User: The target is a Clostridium phage head closure protein: MAAFKLNPGELRTPIKIQRSIPGKDEDNRPINIYKDVLSCRAKVTSYKGKQDLEAQGKIYIDEKLITIRKPNFEILDTDIVLLNGKKYDITSIINVDEKGRFYELKVRYAK
The starting minibinder is: SFLDYIDQEKLLRVMVSPEPTEENIRIAEELIANMIRYVAKSKDENERYQISRYAKNLIKIEEKMKKELQ

This is the structural model for those sequences.
């Protein structure tokens, strides 16, 4: 694993973190309600390495590594990330610098 | 139903806007206790798992509020 290094100018992609809260729809069926808890800029990189799975057209897992400044609230494993109009589930949250100022989120597209 | 046991307005308040007040800490503790009581009676394994995730997340939120209040 390479040492963490970040050029601050790389935090340029707008994202939102949304919090999942249990609720009911109009028919009293259980649903998830999502509320915005953070809008910020992030560095977004592809998690998959160099292999191009889109060229094969069969099994595609859309995963990202997302770097942000540590927010002044707890990010929860039930939160989701809204990126480019797509909702991503959070699969891990890692503090990636020695001074605890940055988080790295591993995310996976849910739909 | 789980949502019959949980005050959804209080849940929304503490989950989305957890200001570090003694009142919000009390609300979080009430919500956690109710979730644990519901899980103990539920026979649905998936429901127990999902509600336990919310309870664990509320515990994290409560801990952060307590630290900030100090």
Where do they meet?

Model: The binder's opening loop and helix 1 lie against a target strand running from R19 to K24. Helix 3 reaches both that strand and a target loop spanning N72 to T78. All structures and outcomes here are computed, not measured.

User: What about L3→E with N57→F?

Model: In the opening loop, L3 touches target P22, G23 and K24; in helix 3, N57 meets target L76 and hydrogen-bonds to D77 and T78. Computed binding drops sharply, leaving no reliable pose. Lost packing or lost hydrogen bonds could be responsible.

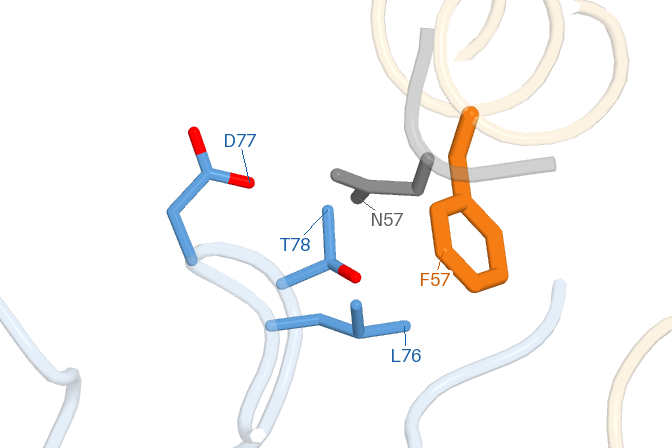
N57→F is shown with the old side chain gray, the new one orange, and target L76, D77 and T78 blue. The close-ups each come from a single predicted structure, whose polar contacts are dashed; the text goes by what most predictions agree on, which may be fewer bonds.

User: And V16→L with Y54→F?

Model: V16, in helix 1, touches target K35; Y54, in helix 3, contacts target P22 and hydrogen-bonds to S20. Predicted binding is weaker, and the placement is uncertain. Phenylalanine lacks tyrosine's hydroxyl, but either change could be the cause.

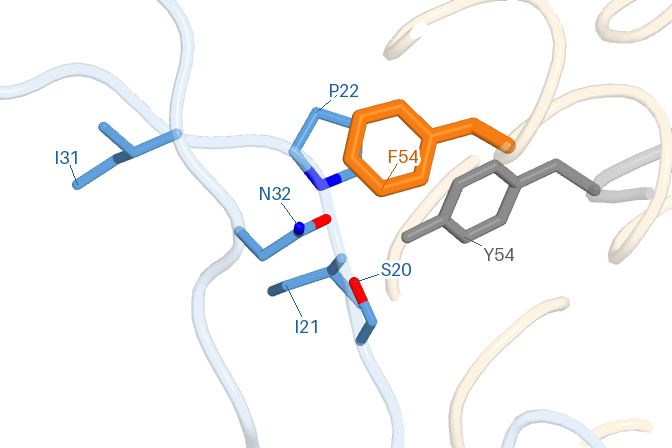
Y54→F appears beside target S20, P22 and N32.

User: What do F2→W and Y54→H do?

Model: Loop residue F2 shares target P22 with Y54, which also bonds to target S20. The modelled interaction gets stronger, making this the baseline. W2 stays on target P22, while H54 touches I21 and P22 and hydrogen-bonds to N32. Binder R53 picks up target S20, though binder N57 loses its bond to D77. Tryptophan's broader ring or the rearranged bonds may help.

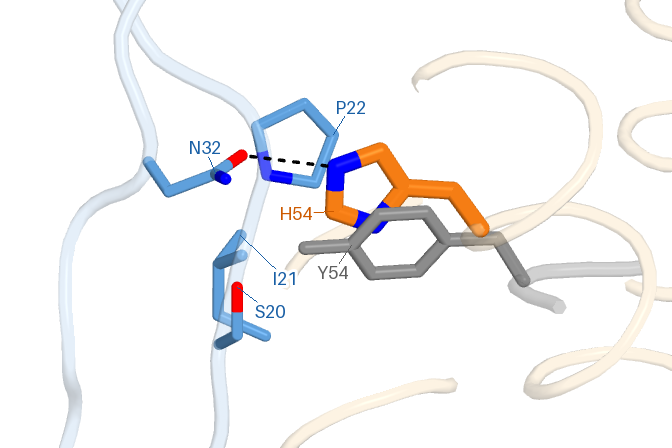
Y54→H is drawn with target S20, I21, P22 and N32.

User: How about M15→I and K60→Q?

Model: M15, in helix 1, touches target I21 and bonds through its backbone to R19. K60, in helix 3, meets target L76 and forms a salt bridge with D77. The pair is predicted to be very harmful, with no dependable pose. Removing the charge, or branching near the helical backbone, might explain it.

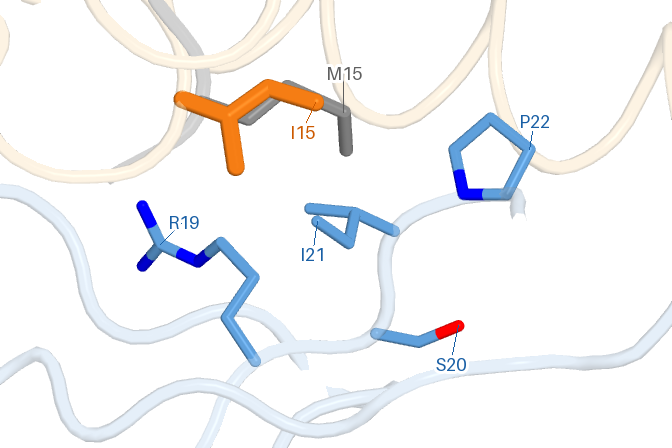
M15→I sits near target R19 and I21.

User: And D4→F with L11→H?

Model: Loop residue D4 pairs with target K24, and L11 in helix 1 rests on target P22. Predicted binding is far weaker, and the complex is poorly defined. Losing a salt bridge while making a nonpolar contact polar is plausibly costly.

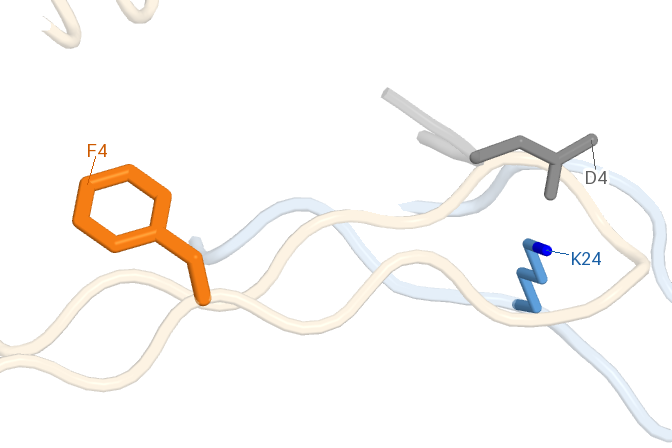
D4→F is shown near target K24, with the variant overlaid on the baseline's pose.

User: What happens with L12→H and I61→T?

Model: L12, in helix 1, grazes target I21 and K35; I61, in helix 3, grazes target R19 and L76. Computed binding goes down. H12 lies against target K35 and T61 keeps the faint contacts, so reduced hydrophobicity is only a tentative explanation.

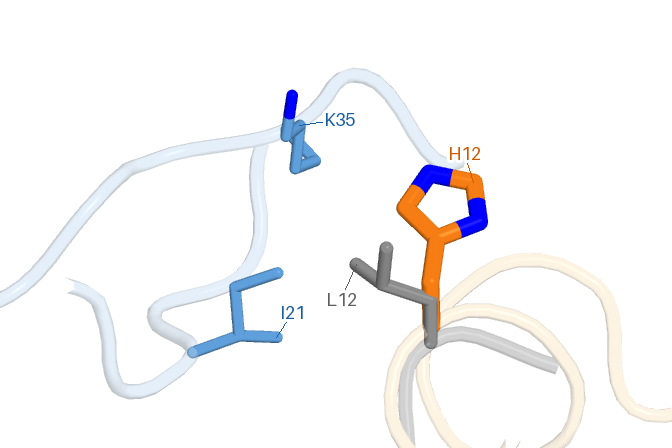
L12→H appears with target I21 and K35.

User: What about K64→F and K67→R, in helix 3?

Model: K64 touches target F73 and E74, near the target's similarly charged K70; K67 has no consistent partner. Computed binding goes up, and both changes join the baseline. F64 lies against target N72, F73 and E74, and R67 forms a salt bridge with E74. Less repulsion and the added charge pair may both contribute.

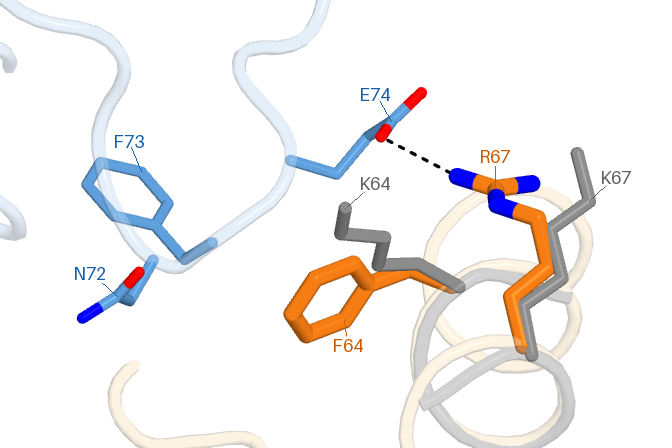
K64→F and K67→R face target N72, F73 and E74.

User: And H54→Y with I61→L?

Model: H54 contacts target I21, P22 and N32, and I61 touches target L76. The pair is predicted to be helpful and is carried forward. Y54 hydrogen-bonds to target S20, N32 and the I21 backbone, while L61 reaches target E74 as well as L76. These gains may outweigh F64 losing target N72.

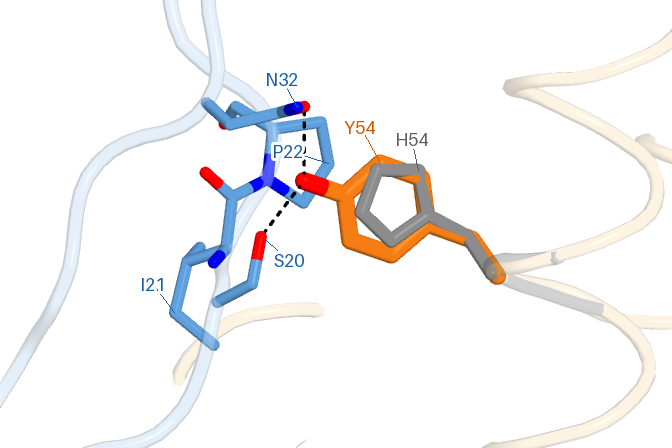
H54→Y is shown among target S20, I21, P22 and N32.

User: How do R53→M and Y54→A fare?

Model: These helix 3 neighbours both bond to target S20, with Y54 also engaging target I21, P22 and N32. Predicted binding is about the same, so the baseline stays. M53 brushes target T78, and A54 keeps only target P22. New contacts elsewhere, with target K24, P30 and P22, may compensate.

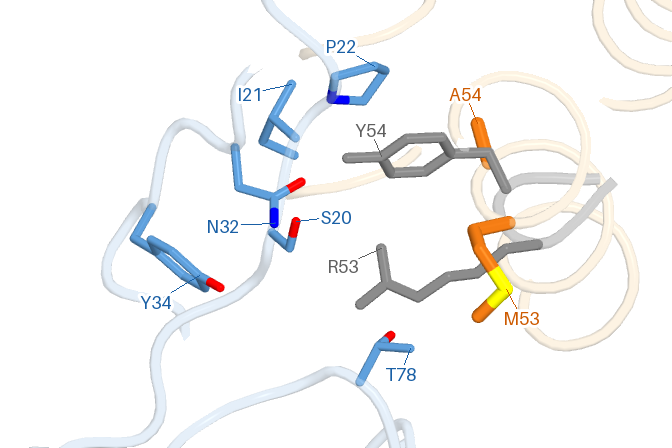
R53→M and Y54→A appear with target S20, P22, N32 and T78.

User: What about Q8→M and M15→L, in helix 1?

Model: Q8 skims target K24, while M15 contacts target R19 and I21. The modelled interaction gets stronger, and this variant becomes the baseline. M8 lightly meets target P22 and L15 keeps methionine's partners, so the contacts do not explain the gain.

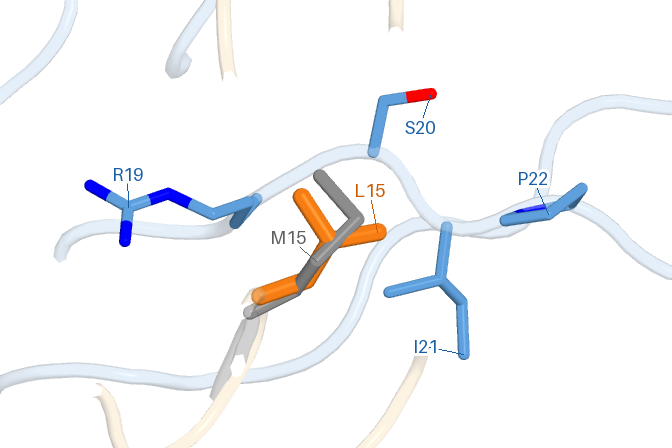
M15→L lies beside target R19 and I21.

User: And P18→M with Y54→F?

Model: Loop residue P18 touches target F73; Y54 bonds to target S20, I21 and N32. Computed binding falls steeply, with no trustworthy pose. Losing proline's rigidity or the hydroxyl could matter, though the alanine variant managed without that hydroxyl.

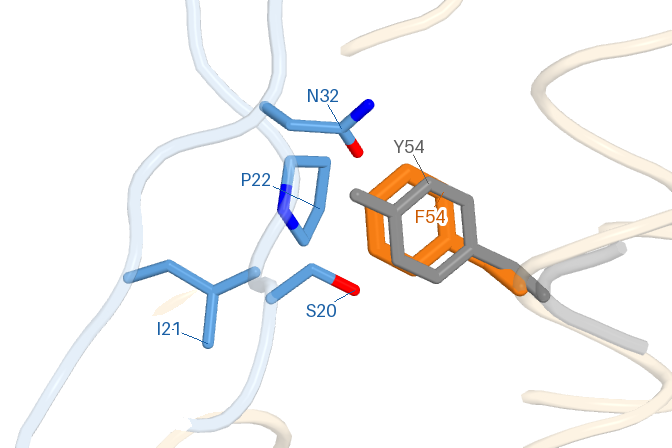
Y54→F is drawn against target S20, I21 and N32.

User: What do M8→F and E68→R do?

Model: M8 only just reaches target P22, as E68 in helix 3 does target N72. The pair is predicted to be harmless but is not kept. F8 settles against target P22 and R68 hydrogen-bonds to target N72, apparently without net benefit.

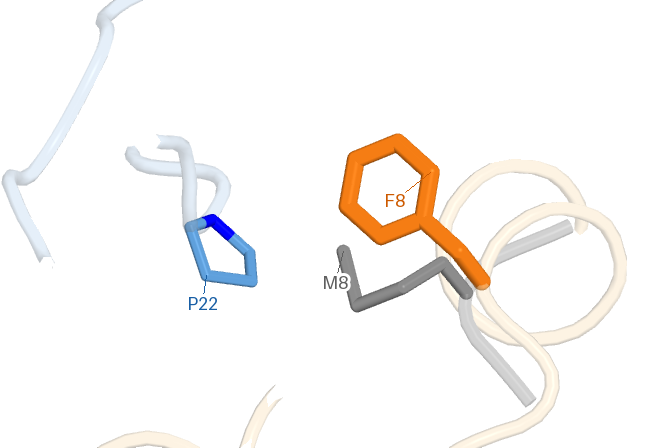
M8→F is shown beside target P22.

User: How about L15→M and R67→W?

Model: L15 contacts target R19 and I21, and R67 pairs with target E74. Predicted binding is weaker. M15 retains both partners, while W67 finds no lasting contact. The missing salt bridge is a plausible cause, though methionine may contribute.

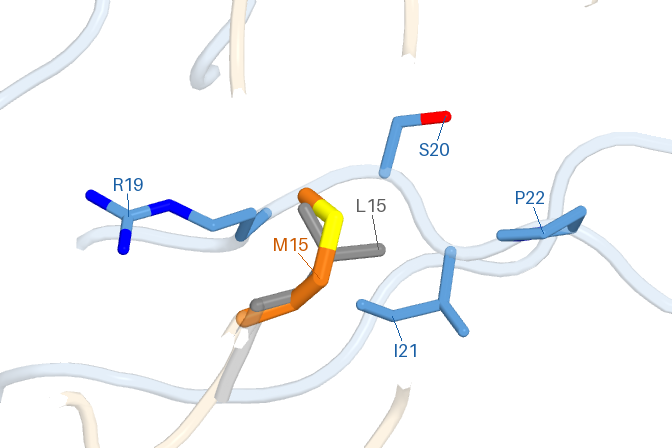
L15→M appears near target R19 and I21.

User: And L11→N with N57→Y?

Model: L11 rests on target P22; N57 touches target L76 and bonds to T78. The modelled interaction gets much weaker, and no clear pose emerges. A ring may crowd position 57, or asparagine may suit the target's proline poorly.

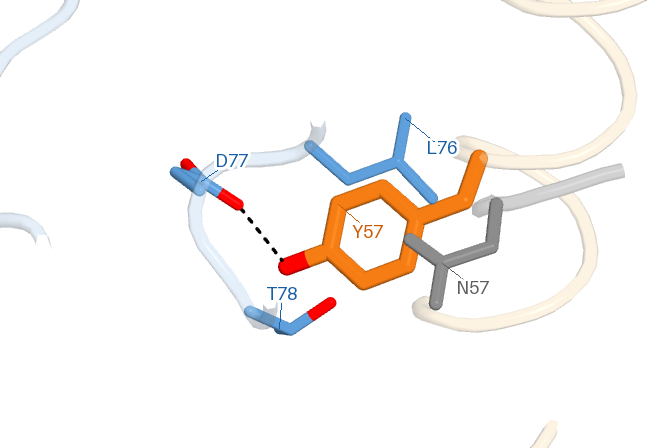
N57→Y is drawn with target L76, D77 and T78.

User: What about L11→A and Q50→I?

Model: L11 touches target P22, and Q50 in helix 3 hydrogen-bonds to target N32. Computed binding holds roughly level, and the baseline stands. A11 still reaches target P22, I50 meets target P30, and W2 shifts to target G23, K24 and N28. Repacking may offset the lost bond.

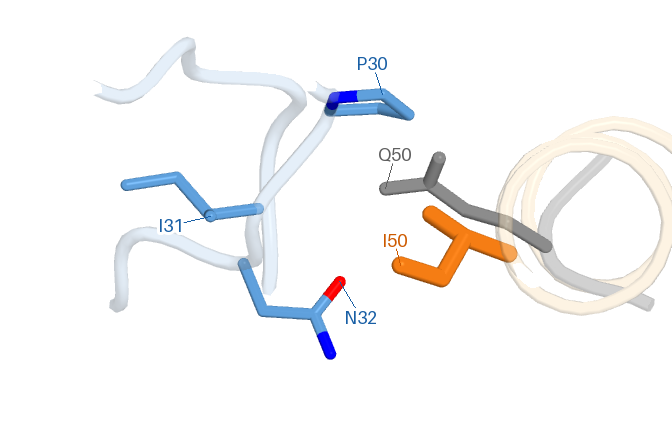
Q50→I sits near target P30, I31 and N32.

User: And L12→R with Q50→E?

Model: L12 touches target I21, while Q50 bonds to target N32. Predicted binding hardly moves, so neither change is kept. R12 lies along target I21 and P22, bonding to the latter's backbone, and E50 retains target N32. Both seem able to fill the old roles.

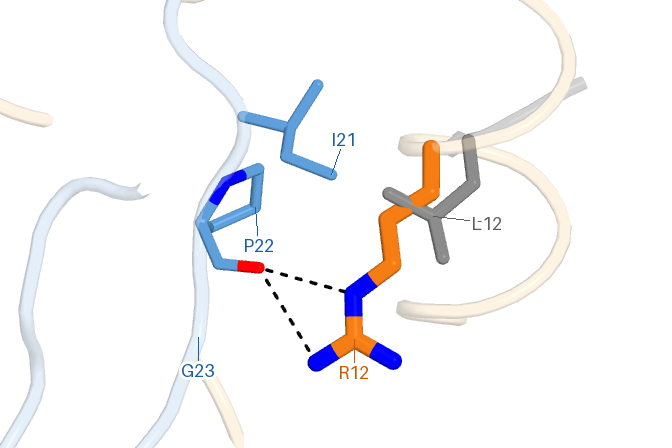
L12→R is shown with target I21, P22 and G23.

User: What happens with L15→M and Y54→H?

Model: L15 contacts target R19 and I21; Y54 bonds to target S20, I21 and N32. Computed binding goes down. M15 keeps its partners, but of tyrosine's hydrogen bonds H54 retains only that to target N32. This may cost something, although histidine earlier accompanied a gain, and methionine could also be responsible.

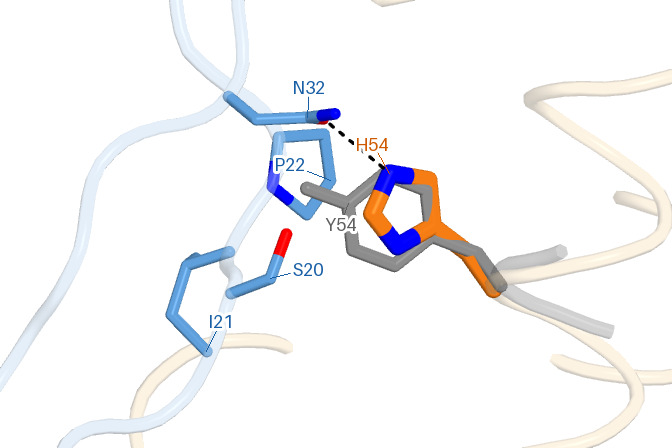
Y54→H appears among target S20, I21, P22 and N32.

User: Which design comes out best?

Model: The baseline carrying F2→W, Q8→M, M15→L, I61→L, K64→F and K67→R has far stronger predicted binding than the start, with a confidently modelled interface. Its sequence is: SWLDYIDMEKLLRVLVSPEPTEENIRIAEELIANMIRYVAKSKDENERYQISRYAKNLIKLEEFMKRELQ

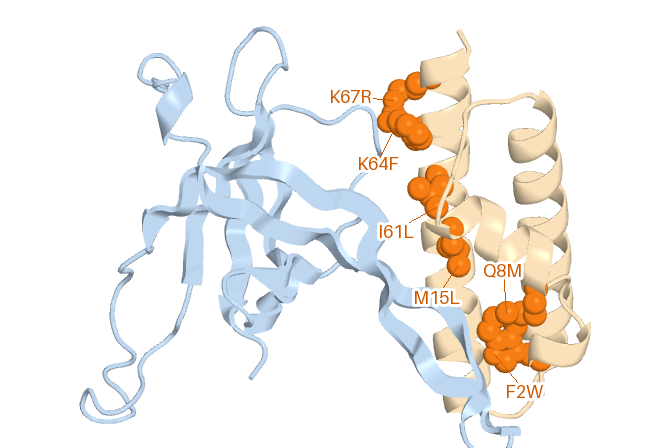
The whole complex shows the target pale blue, the binder pale orange, and side chains that differ from the start as orange spheres.

User: What does this target want from a binder?

Model: Changes came in pairs, so individual preferences are inferences. Around target I21, P22 and P30, the predictions favor nonpolar side chains such as binder W2, L3, L11 and L15, with acidic D4 facing target K24. Binder Y54 offers packing and hydrogen bonds, though alanine is tolerated alongside R53→M.

Along the target loop, they favor small, polar N57 by target T78, hydrophobic P18, L61 and F64 around target F73 and L76, and positive K60 and R67 opposite target D77 and E74. Binder positions 8 and 50 appear more permissive.

They argue against removing those salt bridges, placing rings at binder position 57 or phenylalanine at 54, and making positions 3, 11 or 61 polar.